The surface that this binder covers centres on an exposed β-strand of its target, a regulator of ribonuclease activity B domain-containing protein from Sphaerotilaceae. Nearby helices, neighbouring strands and an acidic loop complete the site.

Target sequence: MPTPPELLDRLANNDDPDAKVLAQMVELGADLSLPHVPEFAFDAADEAAAMSIAHALAELDFDVRIFGPEVDAPTWQVVAARRMIPDLDALMALSAQFEALAQTHGVVYDGWGAEIVD

Starting design, a 74-residue minibinder: MPEKTFVWGRRDGVLLIVKSEDPAVIQRIVRDFFARYRELRAEGLADEEAREELLRELLKNMPDVKAQDIYAYQ

Structure prediction before any mutation:
């Protein structure tokens, strides 16, 4: 099924960061009416903060991966993924939730991305 | 192994497009994307200069990567 016309209209000239990702996905051939697997990235300064946000994300029923520091990546990365229809309202709500959650746990919400599904 | 296309976006509107066959390579690029672009802008590079330098660094450090474009929105 093609990306809904109503969604395309809402993406046009939309400065919201989530709308920008969705618009670029469509430009590259994504069908946003299909399930995608968005991955949401968090940056944590230490292991305790990484484990704290990871636990909270897992309780929200995300698939969570944790990556420790390396020579050229000195902080911890926590990535949460969920299979979902990439609806703009749903993604904006998740982004707002993750900004608040990151602040509560003393980490940074970096943004999200997904593989193109067509 | 089929090549896959990913789109990633930062909260400041900078986007990354990656094409690669290797999930581990994609993960490393995404990690560097979030941290390194921020560092380059803080060093004084303009948006276009920072995007070009980041792409150059990613391709140099990960020669198996087929990253096609890194850009930012205003």
């Amino acid at each position: 099924m093609p990306t809904p016309p109503e969604l395309l209209d809402r993406l046009a000239n939309n400065d919201d960061p989530d709308a920008k990702v969705l618009a670029q996905m469509v430009e590259l051939g994504a069908d946003l009416s299909l399930p995608h697997v968005p991955e949401f990235a968090f940056d944590a300064a230490d292991e305790a903060a990484a484990m704290s946000i990871a636990h909270a994300l897992a309780e929200l029923d995300f698939d969570v991966r944790i990556f420790g520091p390396e020579v050229d990546a000195p902080t911890w990365q926590v990535v949460a993924a969920r299979r979902m229809i990439p609806d703009l309202d749903a993604l904006m709500a998740l982004s707002a939730q993750f900004e608040a959650l990151a602040q509560t746990h003393g980490v940074v919400y970096d943004g999200w991305g997904a593989e193109i599904v067509d | 192994m089929p090549e896959k296309t990913f789109v990633w976006g930062r909260r400041d509107g900078v986007l990354l497009i990656v094409k690669s066959e290797d999930p581990a390579v994609i993960q490393r690029i995404v990690r560097d994307f979030f941290a390194r672009y921020r560092e380059l802008r803080a060093e004084g590079l303009a948006d276009e200069e920072a995007r070009e330098e980041l792409l150059r660094e990613l391709l140099k450090n990960m020669p198996d990567v087929k990253a096609q474009d890194i850009y930012a929105y205003q």

All structures and binding effects described here are computed, not measured. In the starting design, the binder's first strand pairs with the backbone of target Trp112, Ala114 and Ile116. Its second strand rests against the target helix carrying Val21 and Gln24, and its first helix reaches target Phe67 and the acidic loop. Each mutant is made from, and compared with, the best design so far, called the baseline.

## Mutant 1: G9Y

G9Y puts a large aromatic ring on binder Gly9, which forms a backbone hydrogen bond with target Trp112. The mutant's predicted affinity is lower than that of the baseline. Tyr9 keeps the backbone bond and touches target Pro17 and Val21, but binder Arg11 loses its contacts with target Pro17, Asp18 and Ser95. The ring probably crowds the arginine out of position.

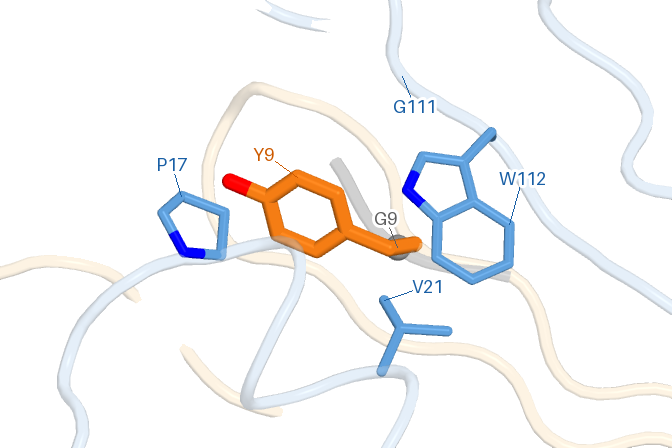
G9Y, with the old residue in gray, the new one in orange and target Pro17, Val21, Gly111 and Trp112 in blue. Dashes in these pictures mark polar contacts in a single prediction; the text goes by what most predictions agree on, which may be fewer bonds.

## Mutant 2: G9P, G13S and F34L

These replacements alter binder Gly9 in the paired strand, Gly13, which grazes target Lys20, and Phe34, which lies against target Ala41, Asp110 and Gly111. What they produce is far weaker predicted binding. The complex cannot be modelled reliably, so its contacts are unknown. Proline lacks an amide hydrogen and could disrupt strand pairing, but its effect cannot be separated from the others.

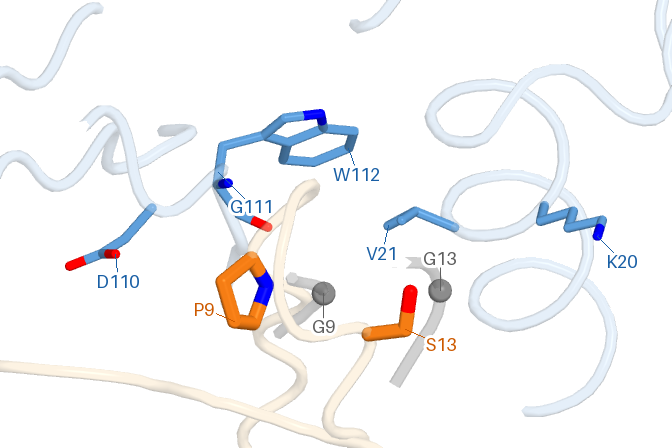
G9P and G13S, with target Lys20, Val21 and Trp112.

## Mutant 3: G9A, R10M and R31K

Binder Gly9 changes along with Arg10, which brushes target Pro17 and Asp110, and Arg31, which contacts target Phe67, Ala73 and Gln77 and hydrogen-bonds to the backbone of Gly68 and Thr75. Bearing these replacements, the binder is predicted to bind less strongly.

Ala9 preserves the strand pairing, and Met10 remains peripheral. Lys31 keeps target Phe67 and Gly68 and gains a salt bridge to Glu70, but loses Ala73, Thr75 and Gln77. Binder Arg28 also loses its bridge to target Asp72. Lysine may be a poor stand-in for arginine's broad hydrogen-bonding group, although the methyl added at position 9 could also be responsible.

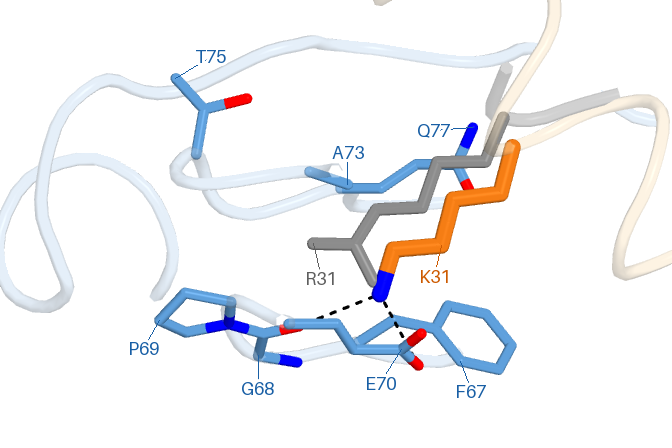
R31K, with target Phe67, Gly68, Glu70, Ala73, Thr75 and Gln77.

## Mutant 4: G9F, R31V and F34Y

Here the binder changes at Gly9, opposite target Trp112, at Arg31, beside the acidic loop, and at Phe34, over target Ala41. Taken together, the replacements are expected to bind the partners far less tightly than in the baseline. No dependable model of the complex emerges. Crowding at position 9 and the short reach of valine are plausible causes, though neither is isolated.

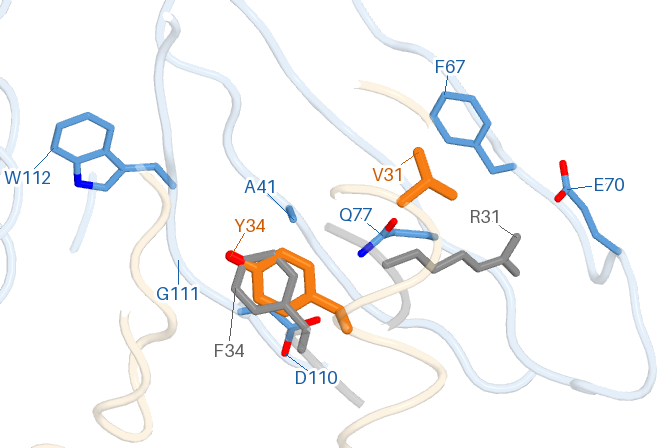
R31V and F34Y, with target Ala41, Phe67, Glu70, Gln77 and Asp110.

## Mutant 5: V7I, W8R and L15V

Binder Val7 touches target Gln24 and Met25, Trp8 covers target Glu39, Trp112 and Gly113, and Leu15 meets target Lys20, Val21 and Gln24. With all three replaced, predicted affinity is about the same as the baseline's. Ile7 additionally reaches target Val21 and Leu28, and Arg8 forms a salt bridge with target Asp110. However, Val15 nearly leaves the interface and binder Arg11 loses its backbone bond to Asp110, so gains and losses may cancel.

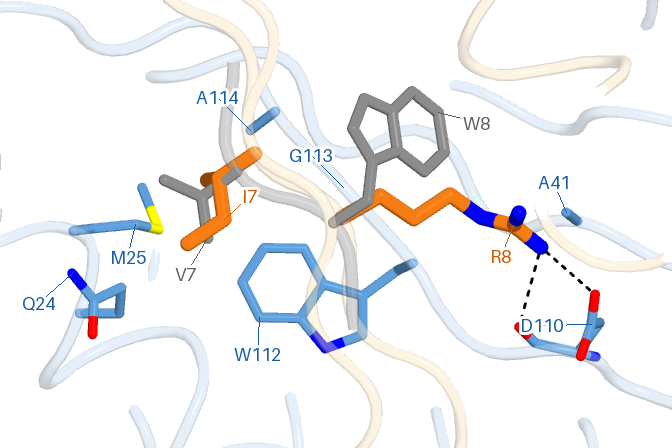
V7I and W8R, with target Gln24, Met25, Asp110, Trp112 and Ala114.

## Mutant 6: Q74W

Q74W replaces the binder's last residue, which only skims target Lys20. What it produces is essentially unaltered binding in the prediction. Trp74 is just as marginal, suggesting that a large side chain adds little without a surface to bury it against.

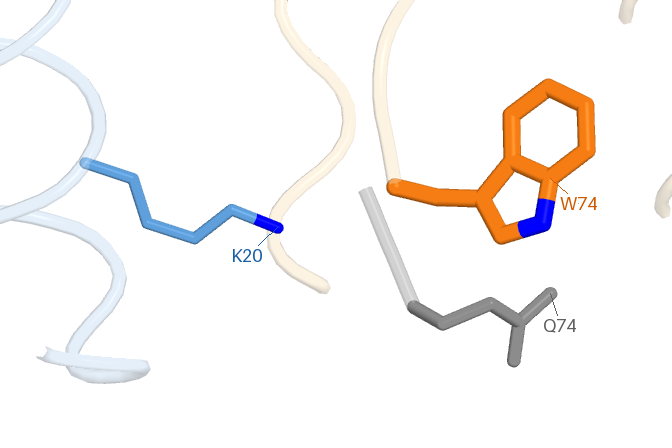
Q74W, with target Lys20.

## Mutant 7: K4R

Binder Lys4 lies against target Glu115 and forms a salt bridge with it. Bearing K4R, the binder is predicted to bind with much the same strength. Arg4 makes the same contacts, so either positive residue seems to serve. The starting design remains the baseline.

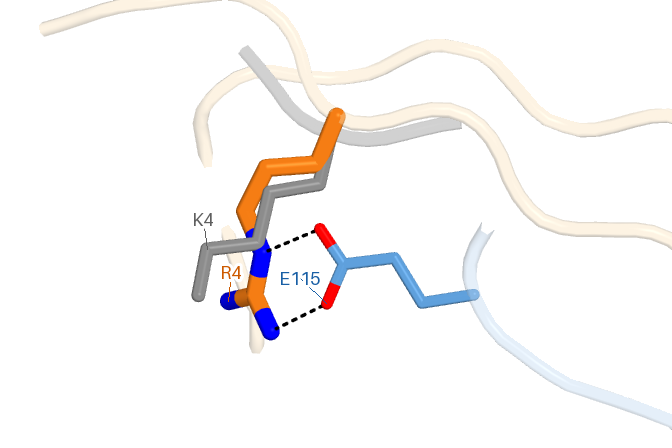
K4R, with target Glu115.

## Mutant 8: R28K

Arg28, on the binder's first helix, forms a salt bridge with target Asp72. Taken alone, R28K is predicted to give tighter binding, and this mutant becomes the baseline. Lys28 retains the bridge. The shorter side chain may fit the acidic loop more comfortably, but the contacts do not explain the gain.

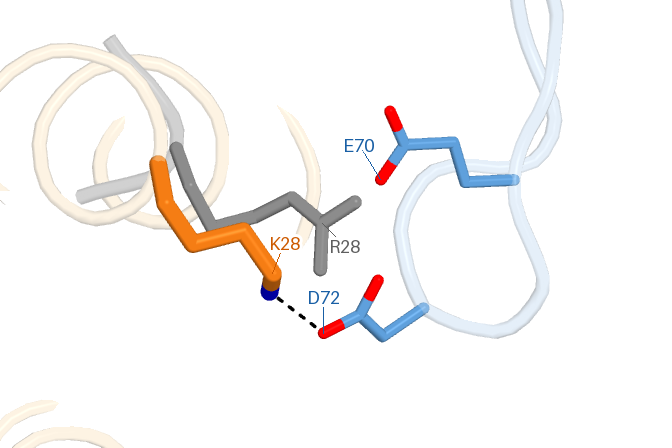
R28K, with target Glu70 and Asp72.

## Mutant 9: L54A

L54A trims a leucine on the binder's second helix that makes no lasting contact with the target. Computed affinity is higher than the baseline's, and the replacement is kept. Ala54 also stays clear of the target. Elsewhere, binder Lys28 switches from target Asp72 to Glu70, binder Asp32 approaches that same glutamate, and binder Phe34 leaves target Ala41. Altered packing within the binder may shift its first helix, though the source of the benefit is unclear.

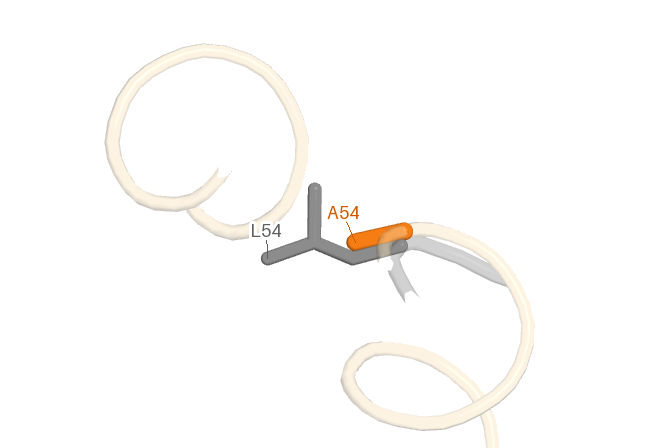
L54A, with no target residue near enough to be drawn.

## Mutant 10: R10N

Binder Arg10 makes only glancing contact with target Pro17 and Asp110. What R10N produces is tighter predicted binding, so it joins the baseline. Asn10 lightly touches those residues and target Gly111, while binder Arg11 loses its hydrogen bond to target Ser95. These changes offer no clear reason for the improvement.

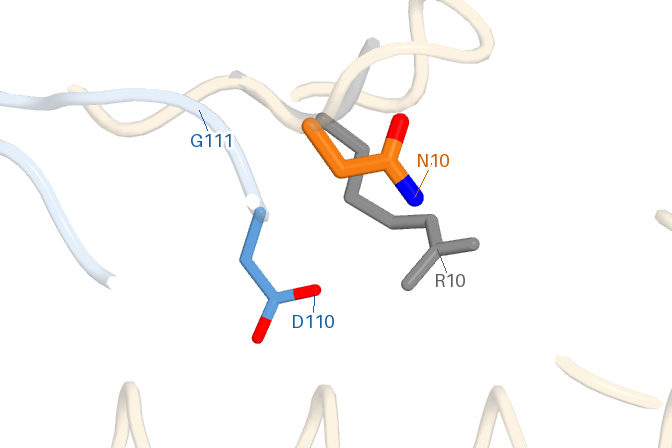
R10N, with target Asp110 and Gly111.

## Mutant 11: R11F

Arg11, in a binder loop, lies along target Pro17, Tyr109, Asp110 and Gly111 and forms salt bridges with Asp18 and Glu99. Bearing R11F, the binder is expected to bind less strongly. Of those partners, Phe11 touches only Glu99. The likely cost is that a neutral ring cannot pair with the target's carboxylates.

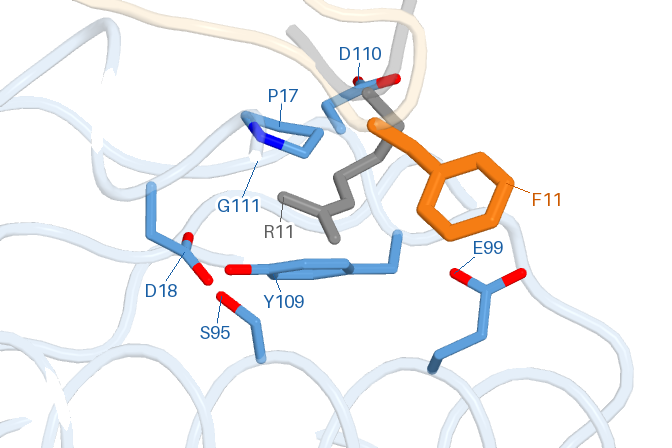
R11F, with target Pro17, Asp18, Glu99 and Tyr109.

## Mutant 12: R11Y

R11Y exchanges the same binder arginine, bridged to target Asp18 and Glu99, for a ring with a hydroxyl group. On its own, it gives a mutant predicted to bind less tightly than the baseline. Tyr11 rests against target Ser95, Glu99 and Tyr109 but forms no salt bridge. Both aromatic results suggest that packing cannot make up for the lost charge.

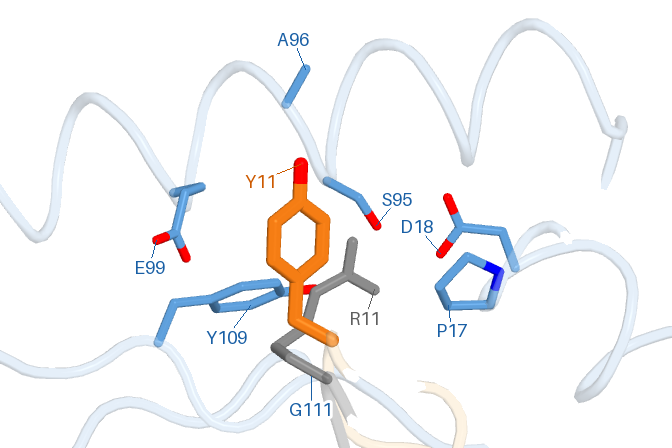
R11Y, with target Asp18, Ser95, Glu99 and Tyr109.

## Mutant 13: G9N

G9N adds a polar side chain where binder Gly9 pairs with target Trp112. Predicted affinity is far lower than that of the baseline. Asn9 keeps the backbone bond and presses on target Val21, while binder Leu15 loses target Lys20 and binder Arg31 no longer packs against target Glu70. Burying an amide beside valine may be costly. Since tyrosine also does harm, the position probably has little room for a side chain.

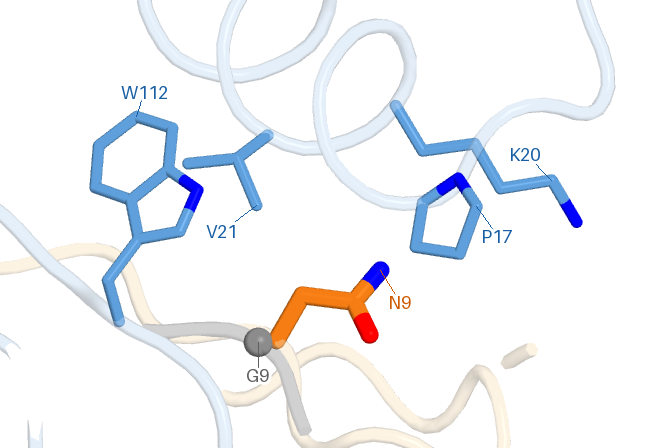
G9N, with target Pro17, Lys20, Val21 and Trp112.

## Mutant 14: W8S, D47I and Y73F

Binder Trp8 now covers target Glu39, Ala41 and Gly111 through Gly113. Binder Asp47 has no persistent target contact, and Tyr73 touches and hydrogen-bonds to target Gln24. What the three replacements produce is tighter computed binding, and all are carried forward.

Ser8 makes only faint contacts, Ile47 stays off the interface, and Phe73 touches Gln24 without the hydrogen bond. Binder Arg38 now packs against target Asp110, whereas Arg11 ceases to. The contacts do not account for the gain, and no single replacement can be credited.

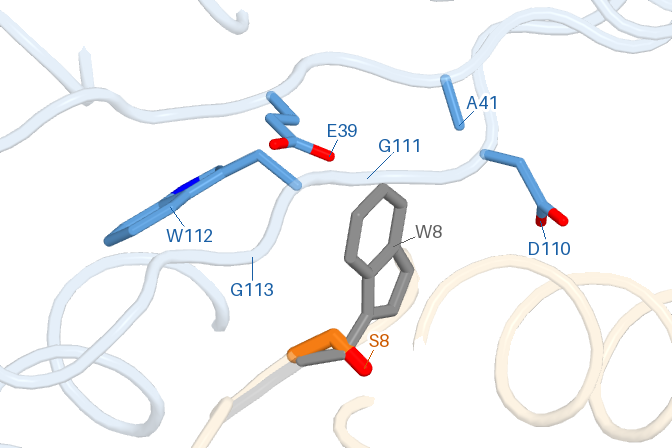
W8S, with target Glu39, Ala41, Gly111, Trp112 and Gly113.

## Mutant 15: Q27E

Binder Gln27 leans on target Phe67. Bearing Q27E, the binder has roughly unchanged predicted affinity, and the baseline stands. Glu27 keeps that contact and adds a salt bridge to target Arg65. The attraction may only just repay the cost of stripping water from the charges.

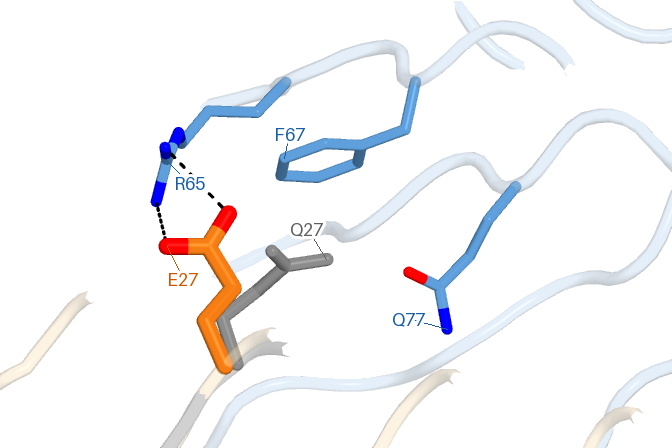
Q27E, with target Arg65, Phe67 and Gln77.

## Mutant 16: F6M

Binder Phe6 lies across target Glu39, Gly113, Ala114 and Glu115. Taken alone, F6M is expected to leave binding about as tight as the baseline's, and it is not kept. Met6 retains all but Glu115, and binder Lys4 loses its bridge to that residue. New contacts elsewhere, including binder Val7 with target Val21, may compensate.

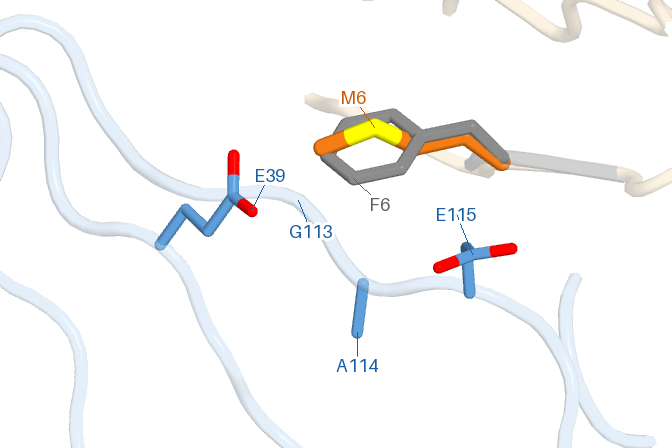
F6M, with target Glu39, Gly113, Ala114 and Glu115.

## The final design and what the target wants

The best design is mutant 14, which carries W8S, R10N, R28K, D47I, L54A and Y73F. It is predicted to bind far better than the starting design, and its interface is modelled with confidence.

Final sequence: MPEKTFVSGNRDGVLLIVKSEDPAVIQKIVRDFFARYRELRAEGLAIEEAREEALRELLKNMPDVKAQDIYAFQ

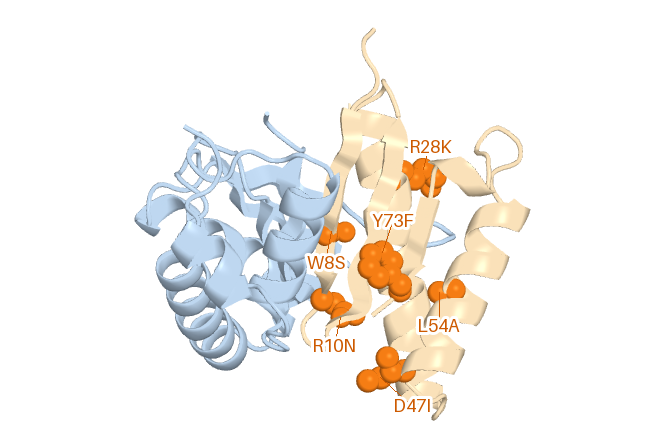
The final complex, with the target in pale blue, the binder in pale orange and side chains that differ from the start as orange spheres.

The predictions favor a binder strand that pairs through positions 5, 7 and 9 with target Ile116, Ala114 and Trp112, with glycine at position 9. Hydrophobic binder residues at 7, 15 and 17 cover the target helix around Gln24. Positive side chains meet the surrounding acids: binder Arg11 pairs with target Asp18 and Glu99, Lys28 and Arg31 with target Glu70, and Arg38 with target Asp43 and Asp110.

There is latitude at binder position 4, which accepts lysine or arginine, and at position 6, which accepts phenylalanine or methionine. Asparagine is preferred to arginine at 10 and alanine to leucine at 54, and position 8 need not be bulky, at least alongside D47I and Y73F. The predictions argue against a side chain at position 9 or an aromatic ring in place of Arg11. More tentatively, since these positions change only in mutants that also lose Gly9, they favor leaving Arg31 and Phe34 as they are.